The target is a ParE-like toxin domain-containing protein from Burkholderiaceae.

Target sequence: MQQGSEVVRCRKASSRGDTVGAAAERARLKASVAGAAIDLSAAAHLPAVLRRALKVLKRLEEGAHPLSLGAQILVRRGGDFSVPIGYSYRLLVDACTLRPTLFISHETYNGLV

Starting minibinder: MSEREKPVILSILRYLGQFSKDLGKIAKEFEKDPEKGVKLFKKFYKEKSSKMGKHEKSLRELMALVELNQ

Folding the sequences together gives this model.
């Protein structure tokens, strides 16, 4: 779901219309994905999933425990965490460092665990 | 227990243990002022009740992790 755009005016160069707001939103999302701690390309065509993943990554950077984010403990993977991102994606977190390690589709995830 | 397993299990225990720590704080406030303690408990319950089932599941997963690493 894309957010609507609303342009607040200060006087500078032009380019604060609705088309510019949508382009700015896409550019911000693209920049955030490029700067993310892990590769989010598994959901490259799904902006809502990308935004959810980025939100979870930010919460982890802020020190939230993966269990507070709805994670499942992966008993067969040394206690690593699996945070659900929407219905179809998972974000894996290393149990020792509490850092994100992998972002994958549920289909790929089922082959790993 | 391996070097990796200790910090993993410890972090999970500490996270789940916050539930008990919160109740302990509420008990101390109740001892001083029962009306305040009841208000704090109601807030705690409202905020934490949705997580009670999840914490039970996480405890079972933790037990499975512990047993696997014996």

Nothing here was measured: every structure and every effect on binding is a computed prediction.

## Step 1: Lys25 to Thr and Lys54 to Asn

For the binder carrying Lys25 to Thr and Lys54 to Asn, the predicted verdict was an equivalent binder. Position 25, in helix 2, had no lasting target contact with either side chain, and loop position 54 only grazed the target's Gly70 before and after. Neither lysine seemed important to the interface. The starting design remained the template, the best design so far, on which each new swap was made.

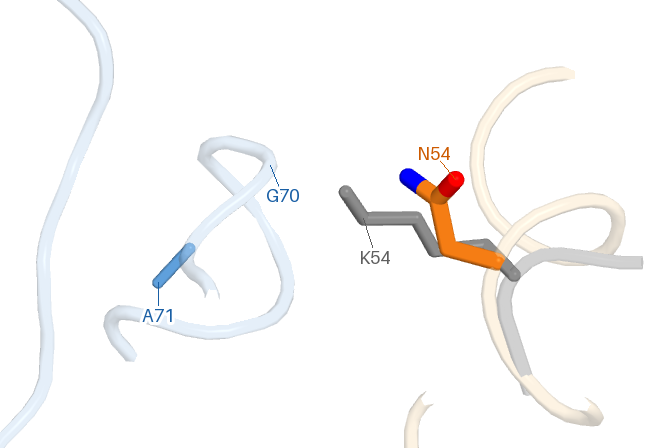
Lys54 to Asn beside the target's Gly70 and Ala71, with the old side chain gray, the new one orange and target residues blue. Each close-up shows one of several predicted models, with close polar atoms joined by dashes; the text counts only contacts that most of the models share.

## Step 2: Glu61 to Phe

Swapping Glu61 to Phe, in helix 4, greatly strengthened predicted binding. The glutamate had lain against the target's Ile73 and Val75 and hydrogen-bonded to the Ile73 backbone. Phenylalanine gave up that bond but kept both neighbors. Covering these nonpolar strand and loop residues with a hydrocarbon ring probably cost less than stripping water from a charged group. The variant became the template, although the binder's Leu65 lost contact with the target's Gly78, and its Leu68 with Arg76.

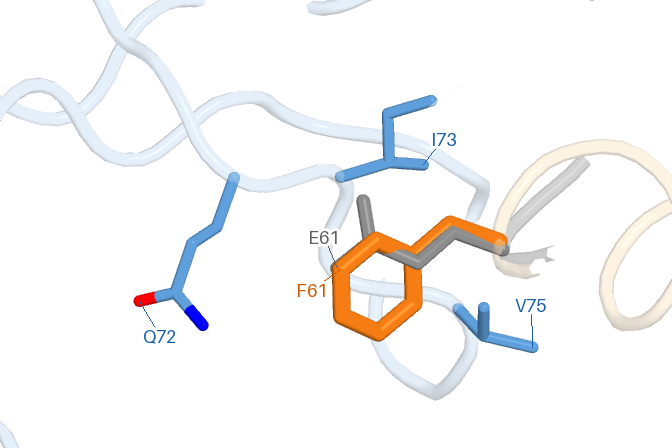
Glu61 to Phe with the target's Gln72, Ile73 and Val75.

## Step 3: Tyr15 to His

The modelled interface after Tyr15 to His was far less stable. From helix 1, the tyrosine had rested against the target's His65, Leu67 and Ser68. The variant could not be placed reliably, so its contacts were unknown. A smaller, more polar ring plausibly made a poor cover for Leu67. Tyr15 stayed.

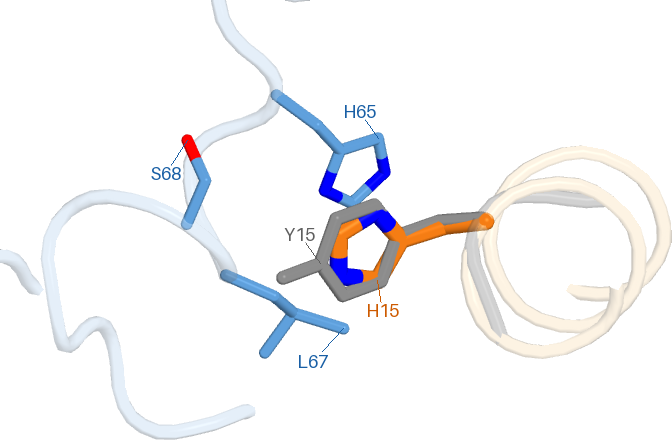
Tyr15 to His, overlaid on the earlier pose, with the target's His65, Leu67 and Ser68.

## Step 4: Leu65 to Ile

Predicted affinity after Leu65 to Ile stood far below the template's. This helix 4 side chain moved from the target's Gly79 to Val75. Elsewhere, the binder's Phe61 reached the target's Gln72, while its Ile12 lost Ile73. Isoleucine branches closer to the backbone than leucine, and that shape may have disturbed the surrounding fit. The swap was dropped.

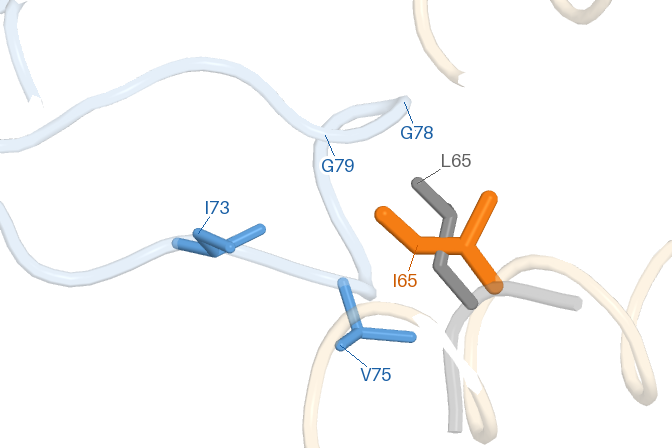
Leu65 to Ile with the target's Ile73, Val75, Gly78 and Gly79.

## Step 5: Ile12 to Thr

The Ile12 to Thr variant was predicted to bind much worse. In helix 1, the isoleucine had nestled against the target's Ile73 and Phe81, both hydrophobic strand residues. With threonine, no dependable binding arrangement emerged. A shorter side chain bearing a hydroxyl probably left this greasy patch underfilled. The template kept Ile12.

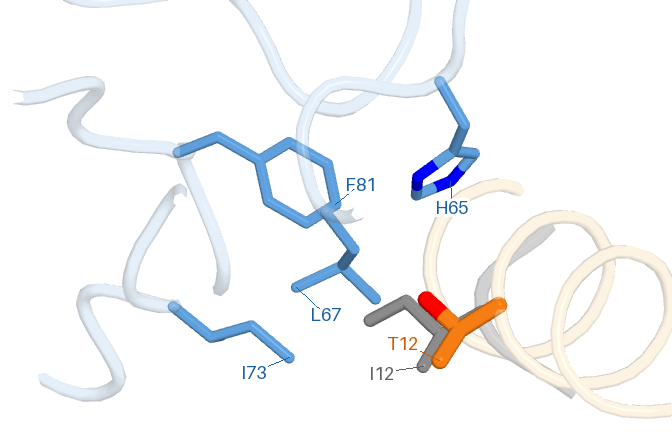
Ile12 to Thr with the target's His65, Leu67, Ile73 and Phe81.

## Step 6: Ser11 to Asp

For Ser11 to Asp, the computed verdict was a severely impaired binder. This helix 1 serine had hydrogen-bonded to the target's His65 in the starting design, but only brushed it in the template. The aspartate variant's position on the target was uncertain. A negative charge may have been costly to shield from water here, and it was not retained.

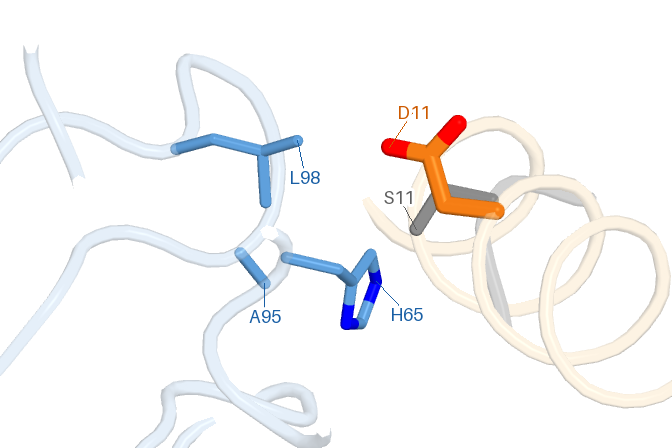
Ser11 to Asp, overlaid on the earlier pose, with the target's His65, Ala95 and Leu98.

## Step 7: Phe61 to His

Changing Phe61 to His sharply weakened predicted binding. The phenylalanine had covered the target's Ile73 and Val75, whereas the histidine variant found no convincing placement. Together with the earlier glutamate, this suggested that the site wanted a nonpolar surface and that an aromatic ring alone was insufficient. Phe61 remained.

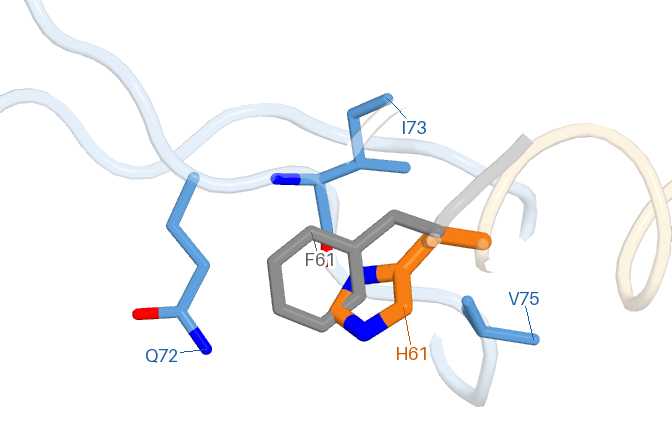
Phe61 to His with the target's Gln72, Ile73 and Val75.

## Step 8: Ile12 to Leu

After Ile12 to Leu, the interface was modelled as much less stable. Leucine still met the target's Ile73 and Phe81, but the binder's Val8 lost the target's Cys96, and its Tyr15 lost Ser68. The different branching may have shifted helix 1. Since both threonine and leucine fared badly, position 12 appeared to need isoleucine's shape as well as its hydrophobicity. The template was unchanged.

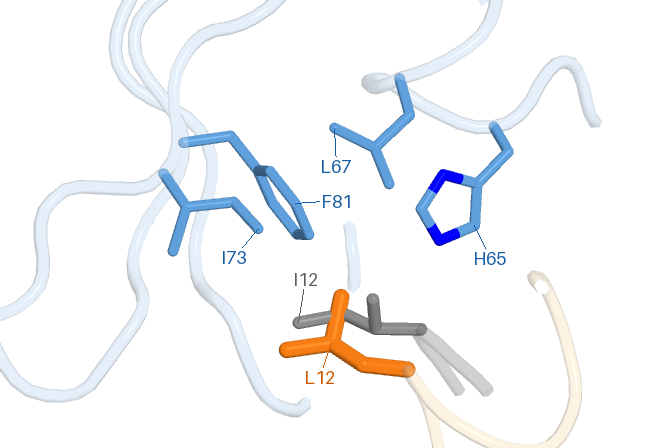
Ile12 to Leu with the target's His65, Leu67, Ile73 and Phe81.

## Step 9: Ser58 to Gly

Expected affinity after Ser58 to Gly fell well below that of the template. The serine, in helix 4, had lightly touched the target's Leu67 and Ile73, and glycine skimmed only Ile73. So small a contact change did not explain the loss, though glycine's flexibility could have loosened the helix. Ser58 was kept.

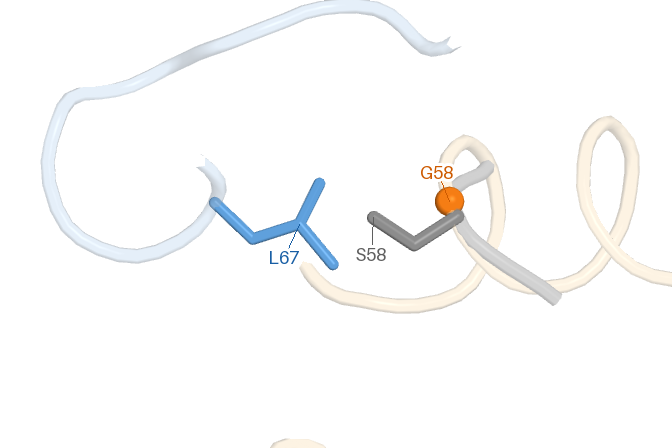
Ser58 to Gly beside the target's Leu67.

## Step 10: Ser11 to Asn

The Ser11 to Asn variant was predicted to bind the target better. Where serine had been only marginally in contact with the target's His65, asparagine formed a hydrogen bond. The binder's Phe61 also gained the target's Gln72, while its Val8 lost Cys96. Asparagine is close to aspartate in size, so the contrast suggested that a neutral amide supplied useful reach without the cost of a charge. This became the template.

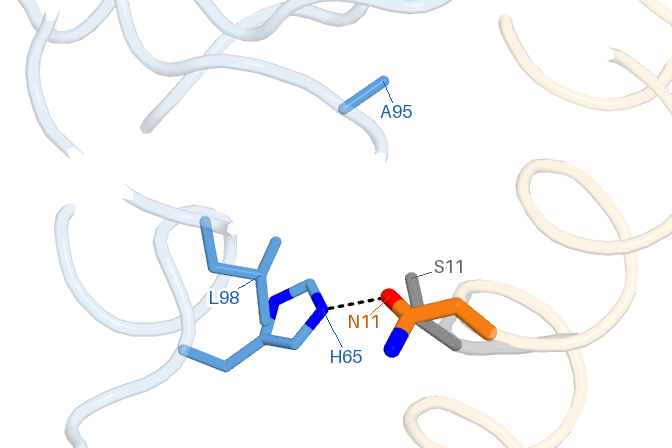
Ser11 to Asn with the target's His65, Ala95 and Leu98.

## Step 11: Tyr15 to Glu

The prediction for Tyr15 to Glu was a badly impaired binder. In this template the tyrosine lay along the target's His65, Leu67 and Ser68 and also hydrogen-bonded to the Ser68 backbone. The glutamate variant had no trustworthy bound structure. As with histidine, losing the broad tyrosine ring and its hydroxyl was the likely problem. The swap was discarded.

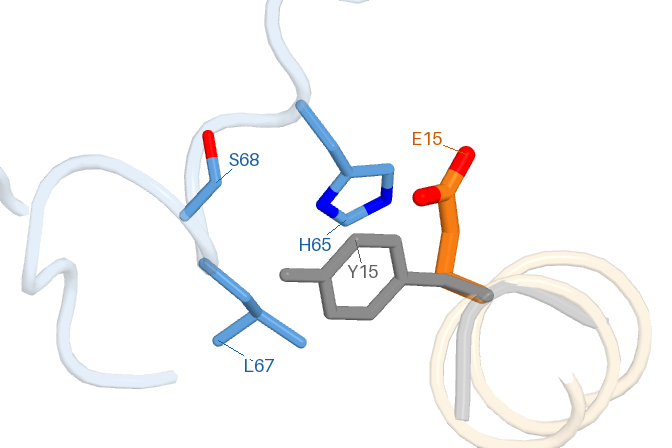
Tyr15 to Glu, overlaid on the earlier pose, with the target's His65, Leu67 and Ser68.

## Step 12: Leu68 to Met

Swapping Leu68 to Met left predicted binding about as it was. Near the end of helix 4, leucine had leaned on the target's Val75, and the longer methionine reached Arg76 as well. The added contact brought no clear benefit, perhaps because it lay at the rim of the interface. The template kept Leu68.

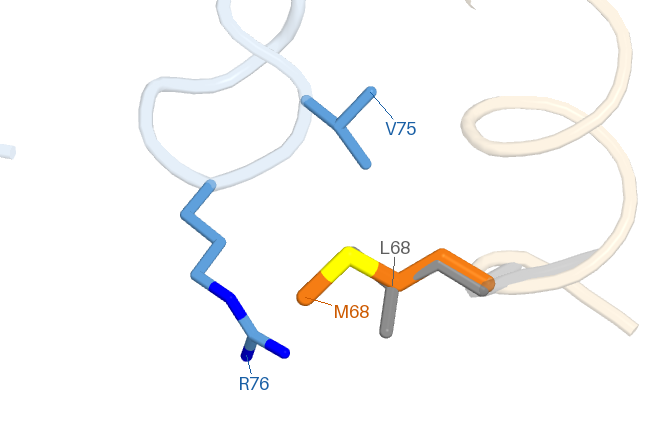
Leu68 to Met with the target's Val75 and Arg76.

## Step 13: Pro7 to Lys and Phe61 to Leu

With Pro7 to Lys and Phe61 to Leu together, the modelled interface was more stable. The helix 1 proline had made no persistent target contact, whereas lysine lay against the target's Cys96. At position 61, phenylalanine had been touching the target's Gln72 and Ile73, and leucine settled on Ile73 and Val75. Removing proline may have steadied the helix, and leucine may have fitted the nonpolar pair better, but neither swap was tested alone. Both entered the template.

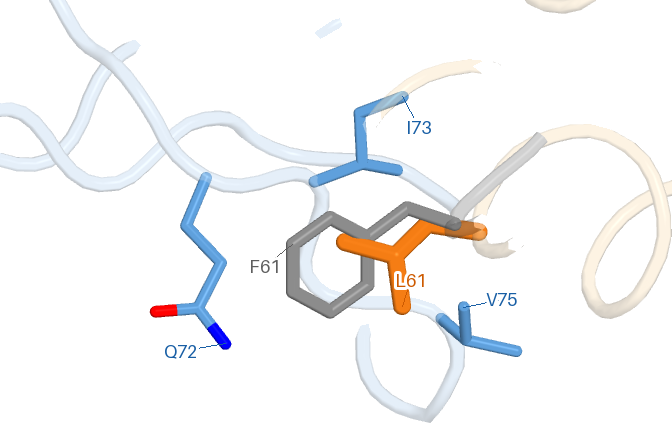
Phe61 to Leu with the target's Gln72, Ile73 and Val75.

## Step 14: Arg4 to Ile

Computed affinity after Arg4 to Ile stood roughly level with the template's. The helix 1 arginine had formed a salt bridge with the target's Asp80, hydrogen-bonded to the Gly78 backbone and touched Cys96. Isoleucine kept only a faint contact with Cys96, while the binder's Leu68 regained the target's Arg76. The polar bonds may have been worth little overall because water competes for such partners. Arg4 stayed.

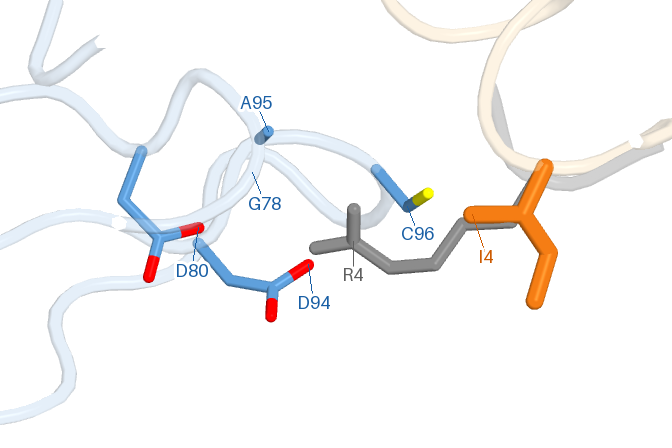
Arg4 to Ile with the target's Gly78, Asp80, Asp94, Ala95 and Cys96.

## Step 15: Val8 to Leu and Asn11 to Val

The variant with Val8 to Leu and Asn11 to Val was expected to bind far worse. In helix 1, Val8 had sat against the target's Ala95, and Asn11 by now only grazed His65. The variant's placement was unresolved. Leucine may have crowded Ala95, or valine may have been a poor neighbor for His65, but the effects could not be separated. Neither swap was kept.

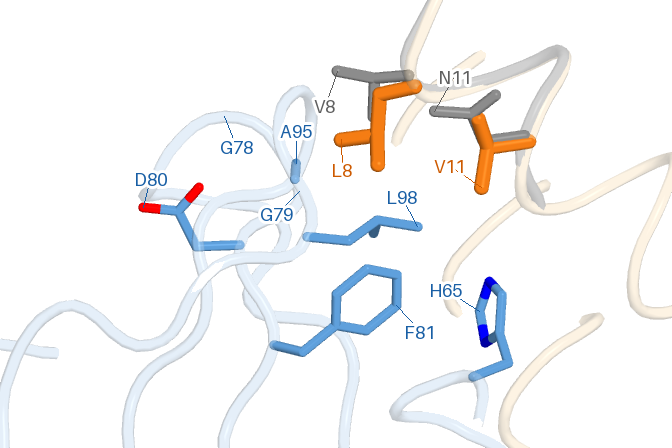
Val8 to Leu and Asn11 to Val, overlaid on the earlier pose, with target residues including His65, Phe81 and Ala95.

## Step 16: Phe44 to Tyr and Ala64 to Glu

For Phe44 to Tyr with Ala64 to Glu, the predicted verdict was a greatly impaired binder. Phe44, in helix 3, had no regular target contact, while Ala64, in helix 4, abutted the target's Val75. No reliable complex was obtained. A larger, charged residue could have clashed with Val75, though the new tyrosine hydroxyl might instead have disturbed the binder's own fold. Both swaps were set aside.

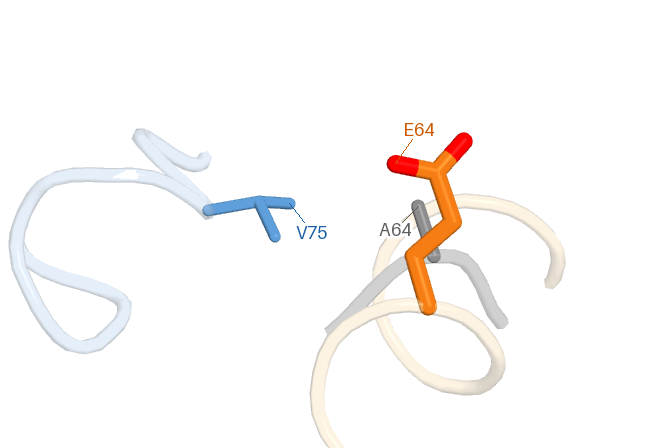
Ala64 to Glu beside the target's Val75.

## Step 17: Leu68 to Tyr

Changing Leu68 to Tyr made little difference to predicted binding. Like methionine, tyrosine kept leucine's contact with the target's Val75 and added Arg76, although the binder's Leu61 lost Val75. Position 68 seemed to tolerate several large side chains without rewarding extra reach. The template stood.

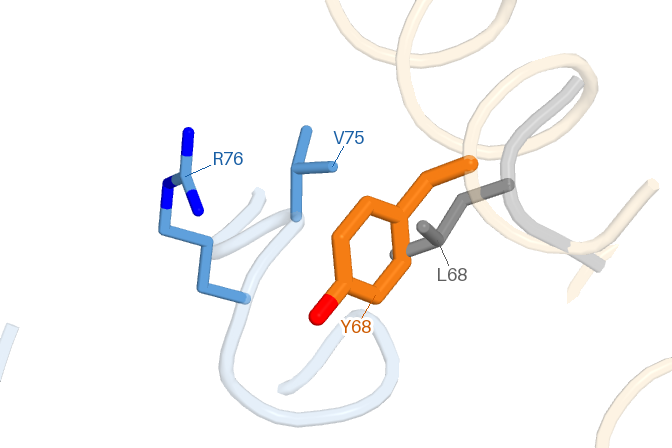
Leu68 to Tyr with the target's Val75 and Arg76.

The best design overall came from step 13 and differed from the start by Pro7 to Lys, Ser11 to Asn and Glu61 to Leu. It was predicted to bind far better than the starting design, with a confidently modelled interface.

Final sequence: MSEREKKVILNILRYLGQFSKDLGKIAKEFEKDPEKGVKLFKKFYKEKSSKMGKHEKSLRLLMALVELNQ

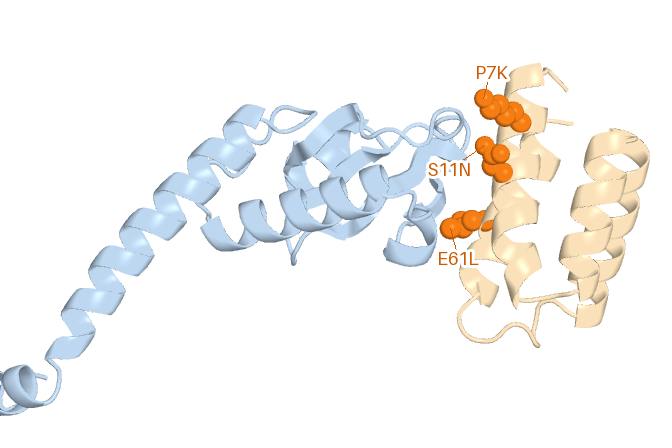
The final complex, with the target pale blue, the binder pale orange and side chains that differ from the start as orange spheres.

The predictions favored a closely fitted, largely nonpolar interface carried by binder helices 1 and 4. Helix 1 did best with isoleucine at 12 against the target's Ile73 and Phe81, tyrosine at 15 along His65, Leu67 and Ser68, and neutral asparagine at 11 near His65. Helix 4 did best with leucine or phenylalanine at 61 over the target's Ile73 and Val75, leucine at 65, and serine rather than glycine at 58. Lys7, Val8 and Ala64 also belonged to the favored design, though none was tested alone.

The predictions argued against polar replacements at binder positions 12, 15 and 61, aspartate at 11, and even exchanges of leucine and isoleucine at 12 and 65. Positions 4, 25, 54 and 68 were more forgiving: neither losing the salt bridge to the target's Asp80 nor reaching its Arg76 much changed predicted binding.